# Side-chain edits in a minibinder against a Pseudomonas DUF2845 protein

Target, a DUF2845 domain-containing protein from an unclassified Pseudomonas: MRCGSALVSVGDRAFEVEQRCGPPKYRDVLGYSLGEYDRREFRIEEWVYGPNNGMLYILTFEANRLRSIETKRNQ

Starting minibinder, 87 residues: QPPRSERETTEANVDGRRTPVTVEVERLSPDRVKVTVTYQEDGKPRRLPYLLRRPRSLDLAPYLRRVVSKLRNGTITGGRIPLSSFQ

Co-folded model of the target and the binder:
């Protein structure tokens, strides 16, 4: 995902993404990946950017690392 | 009473190999669902459990079918599930 002259890629830290792209339009906690004995190990967040040229960008973070970027047409 | 858990097995791409994966969804509380994905990796079981915030109105059987459909068409890489599968 491009934010002005900056580029955001899978593996980037959540702090770096926000620093480069500013705050998302929406941010929500989706859940947690669980560890031993089903302890909450890593937080999973969903951030929404856009619309840019009619497209929403849906970023999913696990443990503050960007795991996926999906696009959805803004209706 | 509706079941508090549902389970289904499908095939998914796991590190480039079509692999049987089992998805179980379980309602733990009014706003929380546990999703567990299990499969065999080099003869050893691998278990990937997630705790997800989902609304009380979410029906587990249709949700399970949706998760399974996304996994069938997606790729698990290095024990990482496409997290969009849980939407």
């Amino acid at each position: 995902m491009r934010c002005g002259s900056a580029l955001v890629s899978v593996g980037d830290r959540a702090f770096e993404v926000e620093q480069r792209c500013g705050p998302p339009k929406y941010r929500d906690v989706l859940g947690y990946s669980l560890g031993e004995y089903d302890r909450r190990e890593f937080r999973i967040e969903e951030w929404v950017y856009g619309p840019n040229n009619g497209m929403l960008y849906i970023l999913t973070f696990e443990a503050n690392r960007l795991r996926s970027i999906e696009t959805k047409r803004n209706q | 009473q509706p079941p508090r858990s549902e389970r289904e097995t499908t095939e998914a791409n796991v590190d480039g190999r079509r692999t049987p994966v089992t998805v179980e969804v379980e309602r733990l509380s009014p706003d929380r669902v546990k999703v567990t994905v299990t499969y065999q990796e080099d003869g050893k079981p691998r278990r990937l459990p997630y705790l997800l915030r989902r609304p009380r109105s979410l029906d587990l059987a249709p949700y399970l079918r949706r998760v399974v459909s996304k996994l069938r068409n997606g790729t698990i890489t290095g024990g990482r599930i496409p997290l969009s599968s849980f939407q």

The site lay on the target's strands, where Leu30, Leu34 and Ile44 offered nonpolar surface among charged residues such as Asp28, Asp38, Arg40 and Arg67. The binder's fourth strand paired with the target backbone at Leu30, Tyr32 and Leu34, while a loop near the binder's C-terminus reached target Ile44, Thr60, Arg67 and Glu70.

All structures and binding outcomes here were computed, not measured. Each step edited the best design so far, called the parent sequence, and was judged against it.

## Step 1: Tyr50Ser + Leu51Ala

Binder Tyr50 rested against target Ser33 and Ile44. Binder Leu51 lay against target Leu34 and Arg40, with a backbone hydrogen bond to target Tyr32. The edited form was predicted to perform far worse than the parent sequence. It had no reliable pose, probably because shortening both side chains removed much of the packing around the paired strand.

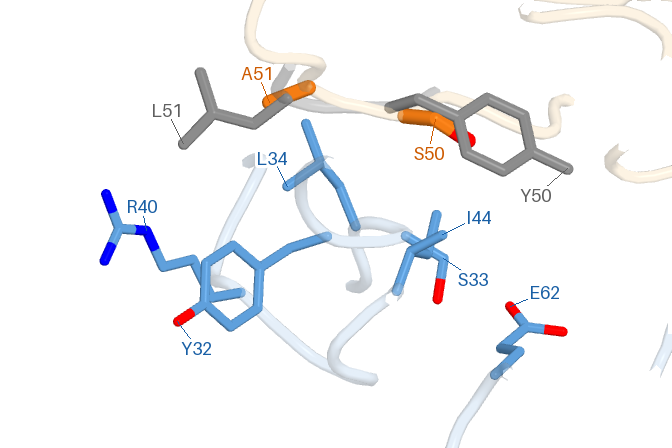
Leu51Ala and Tyr50Ser near target Tyr32, Ser33, Leu34, Arg40 and Ile44, with old side chains gray, new ones orange and target residues blue. Only one of the repeated predictions is pictured each time, with dashes for its possible hydrogen bonds; some don't hold up in repeat predictions, and the text doesn't count them.

## Step 2: Arg32Glu + Lys34Ala

In the binder's third strand, Arg32 sat near the like charge of target Arg40, and Lys34 formed a salt bridge with target Asp38. The predicted effect on binding was a reduction. Neither new residue held a steady contact, so losing the salt bridge may have outweighed any relief from repulsion.

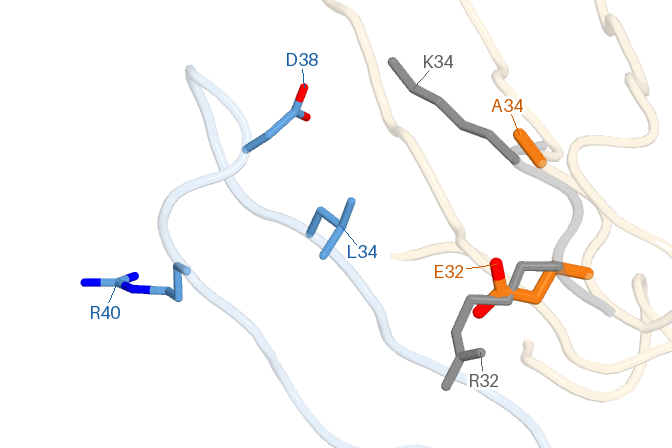
Arg32Glu and Lys34Ala with target Leu34, Asp38 and Arg40.

## Step 3: Arg32Glu + Leu51Phe

Binder Arg32 and Leu51 both adjoined target Arg40, and the leucine also touched target Leu34. With these edits, modelled binding fell sharply. No convincing complex emerged. Arg32Glu had been compatible with docking in step 2, which cast suspicion on the rigid phenyl ring at position 51.

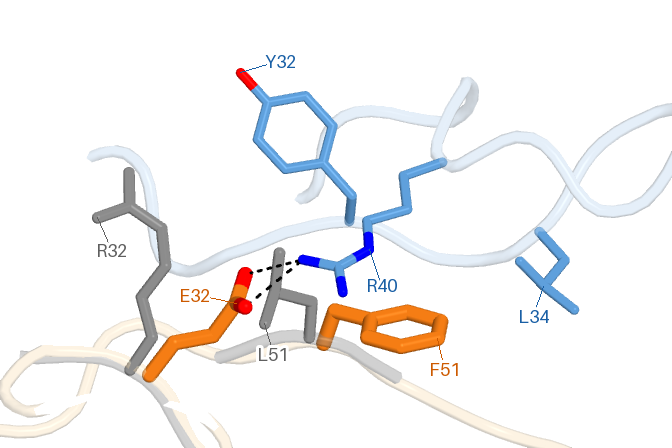
Leu51Phe and Arg32Glu with target Tyr32, Leu34 and Arg40.

## Step 4: Pro49Trp + Leu83Asn

Binder Pro49 met target Leu34 through packing and a backbone hydrogen bond, while Leu83, in the binder's loop, lay across target Ile44, Thr60 and Arg67. The variant showed a large loss in predicted affinity. Its placement was uncertain. Either a bulky indole on the strand or a polar amide against target Ile44 could have been responsible.

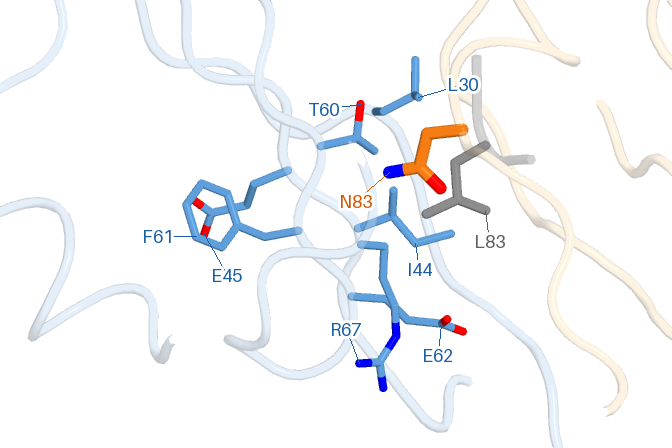
Leu83Asn, overlaid on the parent's pose, with target Ile44, Thr60, Glu62 and Arg67.

## Step 5: Pro49Thr + Val67Phe

Binder Pro49 touched target Leu34, whereas Val67, in the binder's first helix, had no lasting target contact. This form was predicted to perform on a par with the parent sequence, which was retained.

Thr49 preserved the proline's contacts, as might suit a strand-favoring residue, and Phe67 stayed off the interface. Binder Leu51 and Phe86 gained packing on target Tyr32 and Ile44, respectively. Perhaps offsetting this, binder Arg47, Leu83 and Ser84 lost their respective contacts with target Asp38, Ile44 and Glu70.

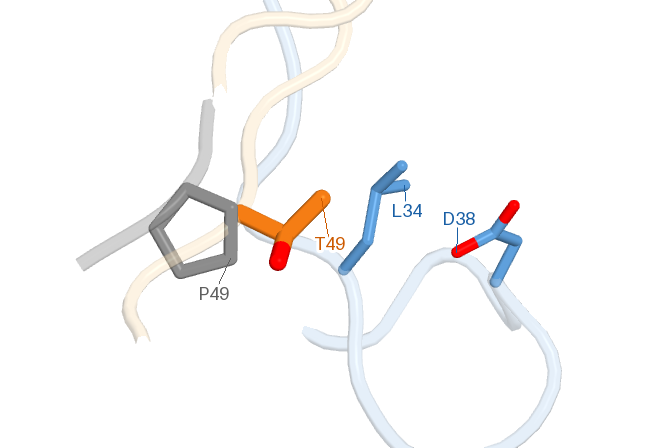
Pro49Thr with target Leu34 and Asp38.

## Step 6: Pro49Met + Leu51Trp

Binder Pro49 and Leu51 both leaned on target Leu34 from the paired strand. The computed effect of replacing them was a large reduction in binding. The variant found no dependable pose, plausibly because tryptophan was too bulky for the space by target Leu34 and Arg40, although the methionine could have contributed.

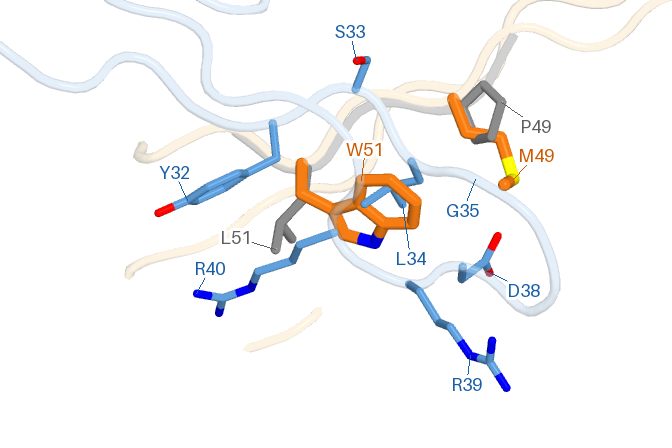
Leu51Trp and Pro49Met, overlaid on the parent's pose, with target Tyr32, Leu34, Asp38 and Arg40.

## Step 7: Tyr50Leu + Leu83Phe

Binder Tyr50 and Leu83 shared target Ile44, the former also touching target Ser33 and the latter target Thr60 and Arg67. Predicted binding went down.

Leu50 kept target Ser33 but no longer reached Ile44. Phe83 covered target Leu30, Ile44 and Thr60 but left Arg67. Binder Leu51 picked up target Tyr32, while binder Ser84 lost its hydrogen bond to target Glu70. The added packing apparently did not repay these losses.

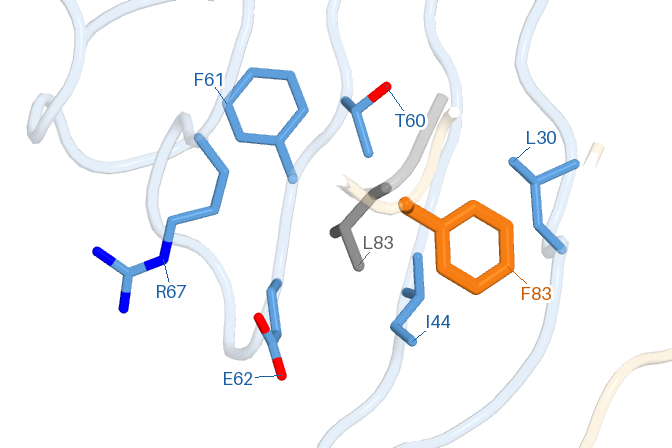
Leu83Phe with target Leu30, Ile44, Thr60 and Arg67.

## Step 8: Pro49Phe + Leu51Ser

Binder Pro49 and Leu51 flanked target Leu34, with the leucine extending to target Arg40. The variant suffered a large loss in computed affinity. No trustworthy pose remained. Serine was probably too short to replace the leucine's packing, and the ring at position 49 may have added strain.

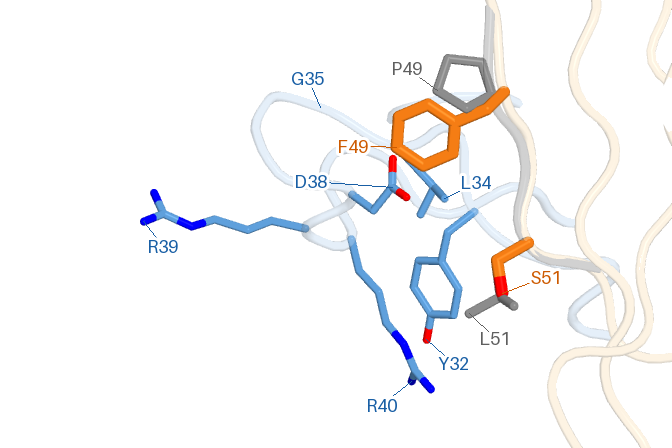
Leu51Ser and Pro49Phe, overlaid on the parent's pose, with target Tyr32, Leu34, Asp38 and Arg40.

## Step 9: Tyr50Asn + Arg53Asn

Binder Tyr50 covered target Ser33 and Ile44. Binder Arg53 formed a salt bridge with target Asp28 and hydrogen bonds to the backbone of target Val29 and Leu30. This form was predicted to perform worse than the parent sequence.

Asn50 merely grazed the target. Asn53 kept the hydrogen bonds and settled against target Leu30, but lost the salt bridge. A new bridge from binder Arg80 to target Glu62 seemingly could not compensate.

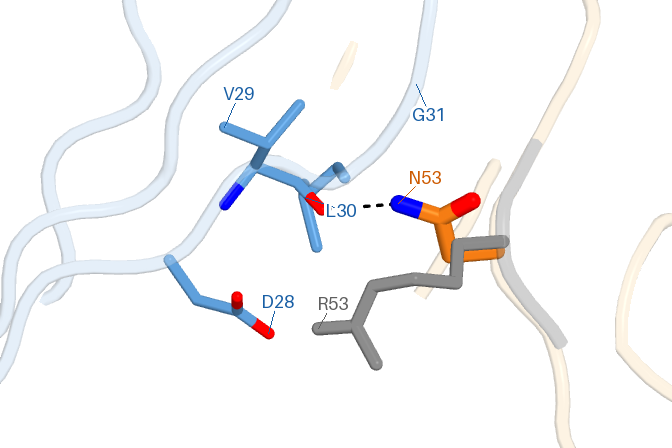
Arg53Asn with target Asp28, Val29, Leu30 and Gly31.

## Step 10: Lys34Glu + Leu52Phe

Binder Lys34 paired with target Asp38, and binder Leu52 only brushed target Leu30 and Gly31. The modelled effect on binding was a large reduction. The complex could not be placed reliably. Turning a salt bridge into a meeting of carboxylates was a likely cause, and it left the phenylalanine's own effect unknown.

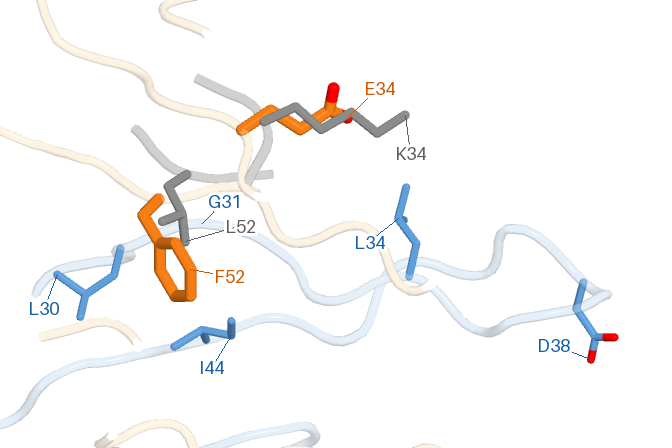
Leu52Phe and Lys34Glu with target Leu30, Gly31, Leu34, Asp38 and Ile44.

## Step 11: Pro49Arg + Tyr50His

Binder Pro49 lay on target Leu34, and binder Tyr50 on target Ser33 and Ile44. Predicted binding stayed about level, so the parent sequence was kept.

Arg49 retained the proline's contacts, hydrogen-bonded to the backbone of target Gly35 and formed a salt bridge with target Asp38. Binder Arg47 lost its own bridge to that aspartate, suggesting an exchange of partners with little net benefit. His50 packed only on target Ser33, while binder Lys34 gained packing on target Leu34.

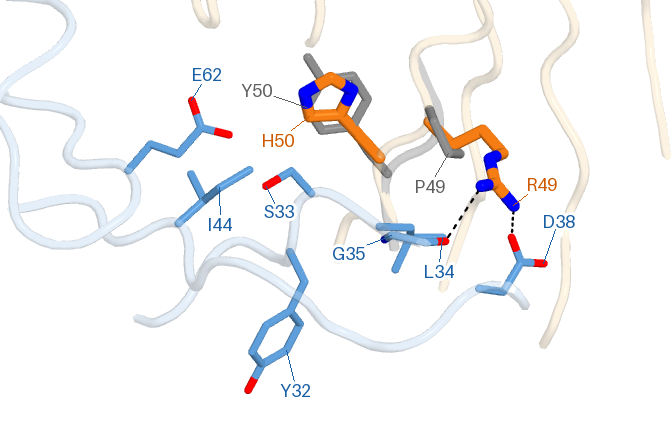
Pro49Arg and Tyr50His with target Ser33, Leu34, Gly35, Asp38 and Ile44.

## Step 12: Leu52Phe + Leu83Ile

Binder Leu52 skimmed target Leu30 and Gly31, while binder Leu83 rested on target Ile44, Thr60 and Arg67. The variant showed a gain in predicted affinity and became the parent sequence.

Phe52 packed against target Leu30 and Ile44, plausibly covering nonpolar surface that leucine had left underused. Ile83 held target Ile44 and Thr60 but not Arg67, and binder Gln87 lost a hydrogen bond to target Glu46. The contacts pointed toward the new ring, but neither edit was tested alone.

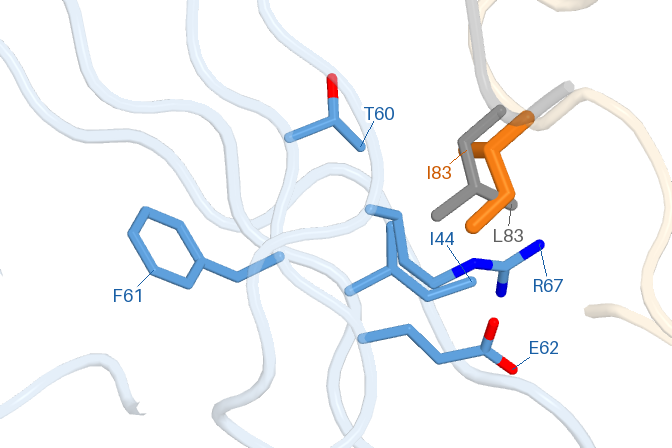
Leu83Ile with target Ile44, Thr60, Glu62 and Arg67.

## Step 13: Lys34Ala + Ile83Leu

Binder Lys34 now touched target Leu34 as well as bridging to target Asp38, and binder Ile83 sat on target Ile44 and Thr60. The edited form was predicted to perform far worse than the parent sequence. It lacked a credible pose. Losing the lysine probably mattered, but the contacts did not explain the severity, since both Ala34 and Leu83 had appeared in docked designs.

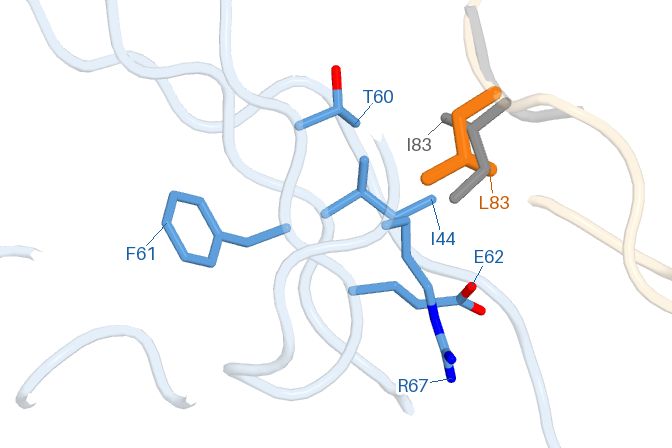
Ile83Leu with target Ile44, Thr60, Glu62 and Arg67.

## Step 14: Leu51Phe + Ser84Ala

Binder Leu51 packed against target Leu34 and Arg40, and binder Ser84 hydrogen-bonded to target Glu70. The predicted effect was a large reduction in binding. No settled pose was found. Other variants had docked without the serine's hydrogen bond, so the ring seemed the likelier cause.

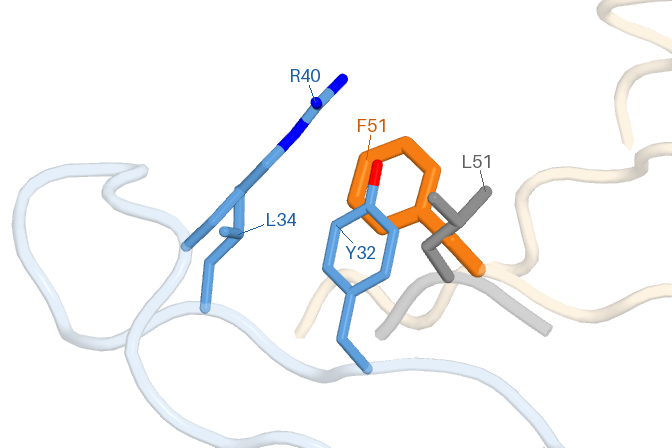
Leu51Phe with target Tyr32, Leu34 and Arg40.

## Step 15: Leu51Phe + Ile81Leu

Binder Leu51 adjoined target Leu34 and Arg40, while Ile81, in the binder's loop, made only glancing contact with target Arg67. Computed binding dropped steeply. The pose was again unreliable, which a conservative swap at a marginal contact seemed less likely to explain than crowding at position 51.

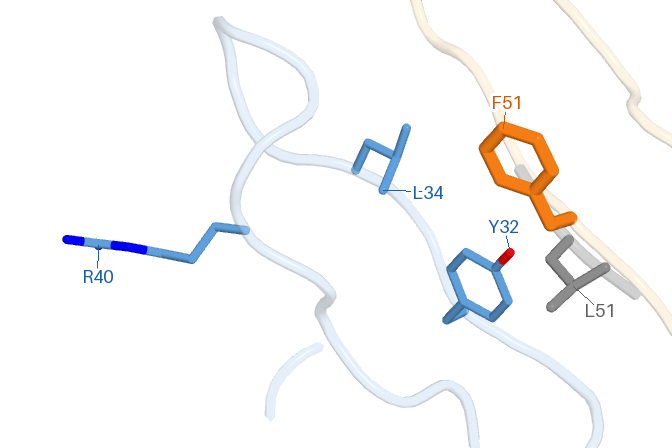
Leu51Phe beside target Tyr32, Leu34 and Arg40.

## Step 16: Leu51Phe + Ile83Val

Binder Leu51 met target Leu34 and Arg40, and binder Ile83 met target Ile44 and Thr60. The variant showed a large loss in modelled affinity and had no well-defined pose. Valine may have thinned the loop's packing, but Phe51 had now accompanied the same result with four different partners, suggesting a poor fit.

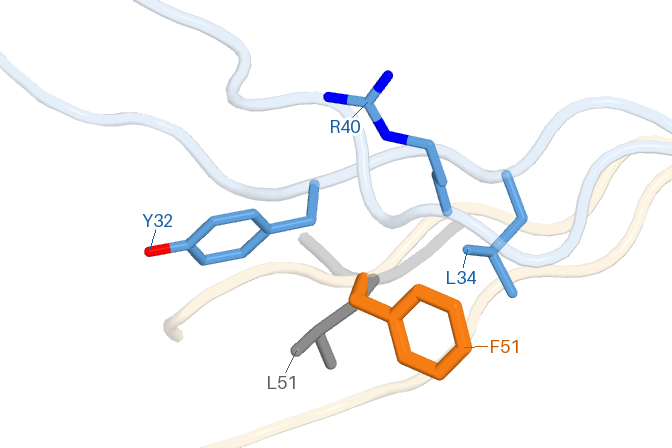
Leu51Phe among target Tyr32, Leu34 and Arg40.

## Step 17: Leu51Glu + Ser84Ala

Binder Leu51 lay against target Leu34 and the charged target Arg40, while binder Ser84 hydrogen-bonded to target Glu70. This form was predicted to perform better than the parent sequence and replaced it.

Glu51 kept the backbone hydrogen bond to target Tyr32 and the packing on target Leu34, and added a salt bridge to target Arg40. Ala84 scarcely reached target Glu70. Glutamate probably suited the site because its methylenes could pack while its carboxylate met the arginine. This variant differed from step 14's only at position 51, so glutamate was clearly favored over phenylalanine, although its advantage over leucine was not isolated.

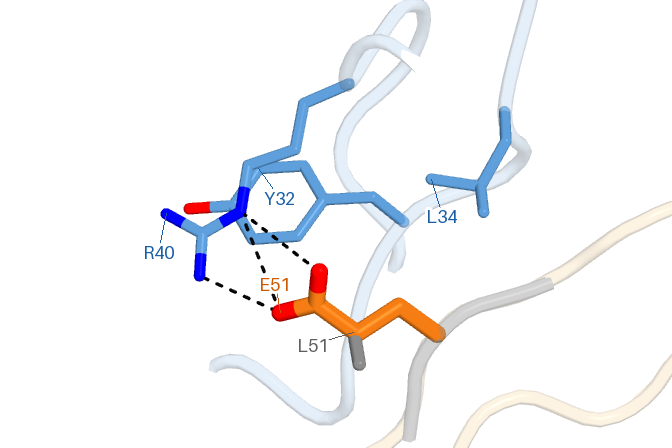
Leu51Glu with target Tyr32, Leu34 and Arg40.

## Step 18: Glu51Ala + Phe52Leu

Binder Glu51 touched target Leu34 and bridged to target Arg40, and binder Phe52 covered target Leu30 and Ile44. The computed effect on binding was a large reduction. Ala51 kept the backbone hydrogen bond and the contact with target Leu34 but lost the salt bridge, while Leu52 only grazed target Leu30, Gly31 and Ile44. Strand pairing apparently could not make up for the missing side-chain interactions.

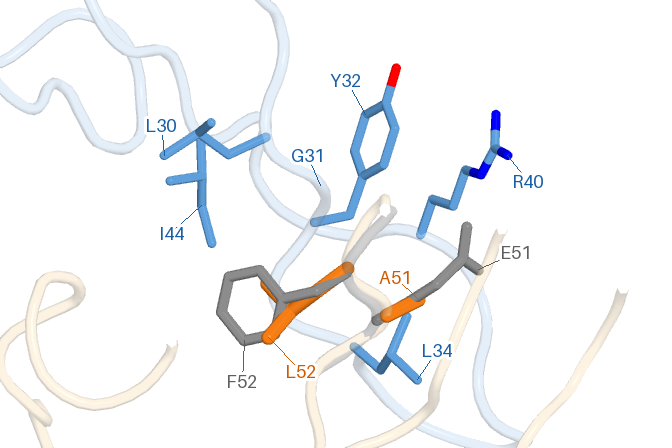
Glu51Ala and Phe52Leu with target Leu30, Tyr32, Leu34, Arg40 and Ile44.

## Step 19: Phe52Ile + Gln87Ala

Binder Phe52 packed on target Leu30 and Ile44, and the binder's terminal Gln87 lightly touched target Leu30. Predicted binding went down.

Ile52 only brushed target Leu30 and Gly31, while binder Ala87 and Arg53 settled against target Leu30. The salt bridge to target Asp28 passed from binder Arg53 to Arg54, and packing on target Thr60 from binder Ile83 to Ala84. These rearrangements probably could not replace the ring's coverage.

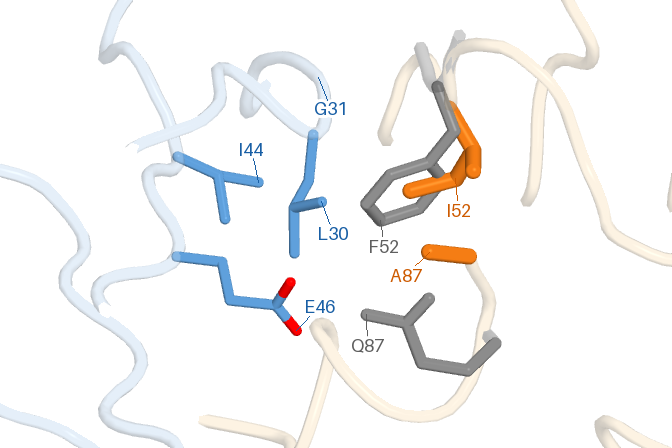
Phe52Ile and Gln87Ala with target Leu30, Gly31, Ile44 and Glu46.

## The final design and the target's preferences

The best design came from step 17 and carried Leu51Glu + Leu52Phe + Leu83Ile + Ser84Ala. It was predicted to bind far better than the starting design, with a confidently modelled interface.

Final sequence: QPPRSERETTEANVDGRRTPVTVEVERLSPDRVKVTVTYQEDGKPRRLPYEFRRPRSLDLAPYLRRVVSKLRNGTITGGRIPIASFQ

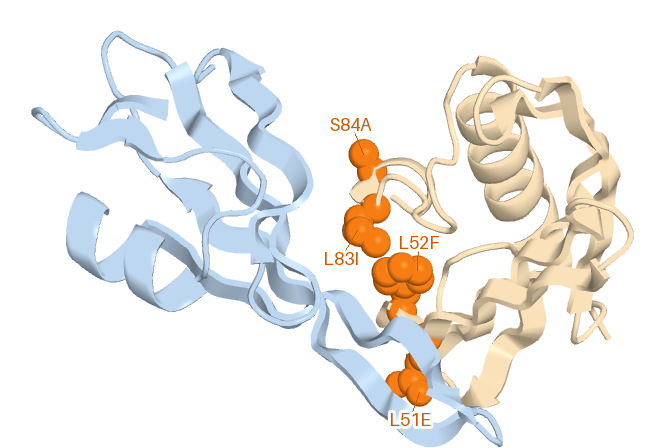
The whole final complex, with the target pale blue, the binder pale orange and side chains that differ from the start as orange spheres.

The predictions favored a paired binder strand, spanning positions 49 to 53, with side chains matched to the target surface beneath it. At position 51 they favored glutamate, which packed on target Leu34 and paired with target Arg40. Leucine was workable, but every variant with a small or aromatic residue there fared far worse. Position 52 appeared to want an aromatic ring across target Leu30 and Ile44, a patch that leucine and isoleucine covered poorly. Binder Tyr50 and the hydrophobic Ile83 also packed on target Ile44, and none of the smaller residues tried at position 50 preserved that packing.

Around this core, the predictions favored positive charge facing the target's aspartates, with binder Lys34 and Arg47 at target Asp38 and binder Arg53 at target Asp28. Binder position 49 accepted proline, threonine or arginine, and the hydrogen bond from Ser84 appeared dispensable. With the caution that edits always came in pairs, the predictions argued against removing or reversing the charge at binder position 34, placing large hydrophobic residues at 49, or making 83 polar.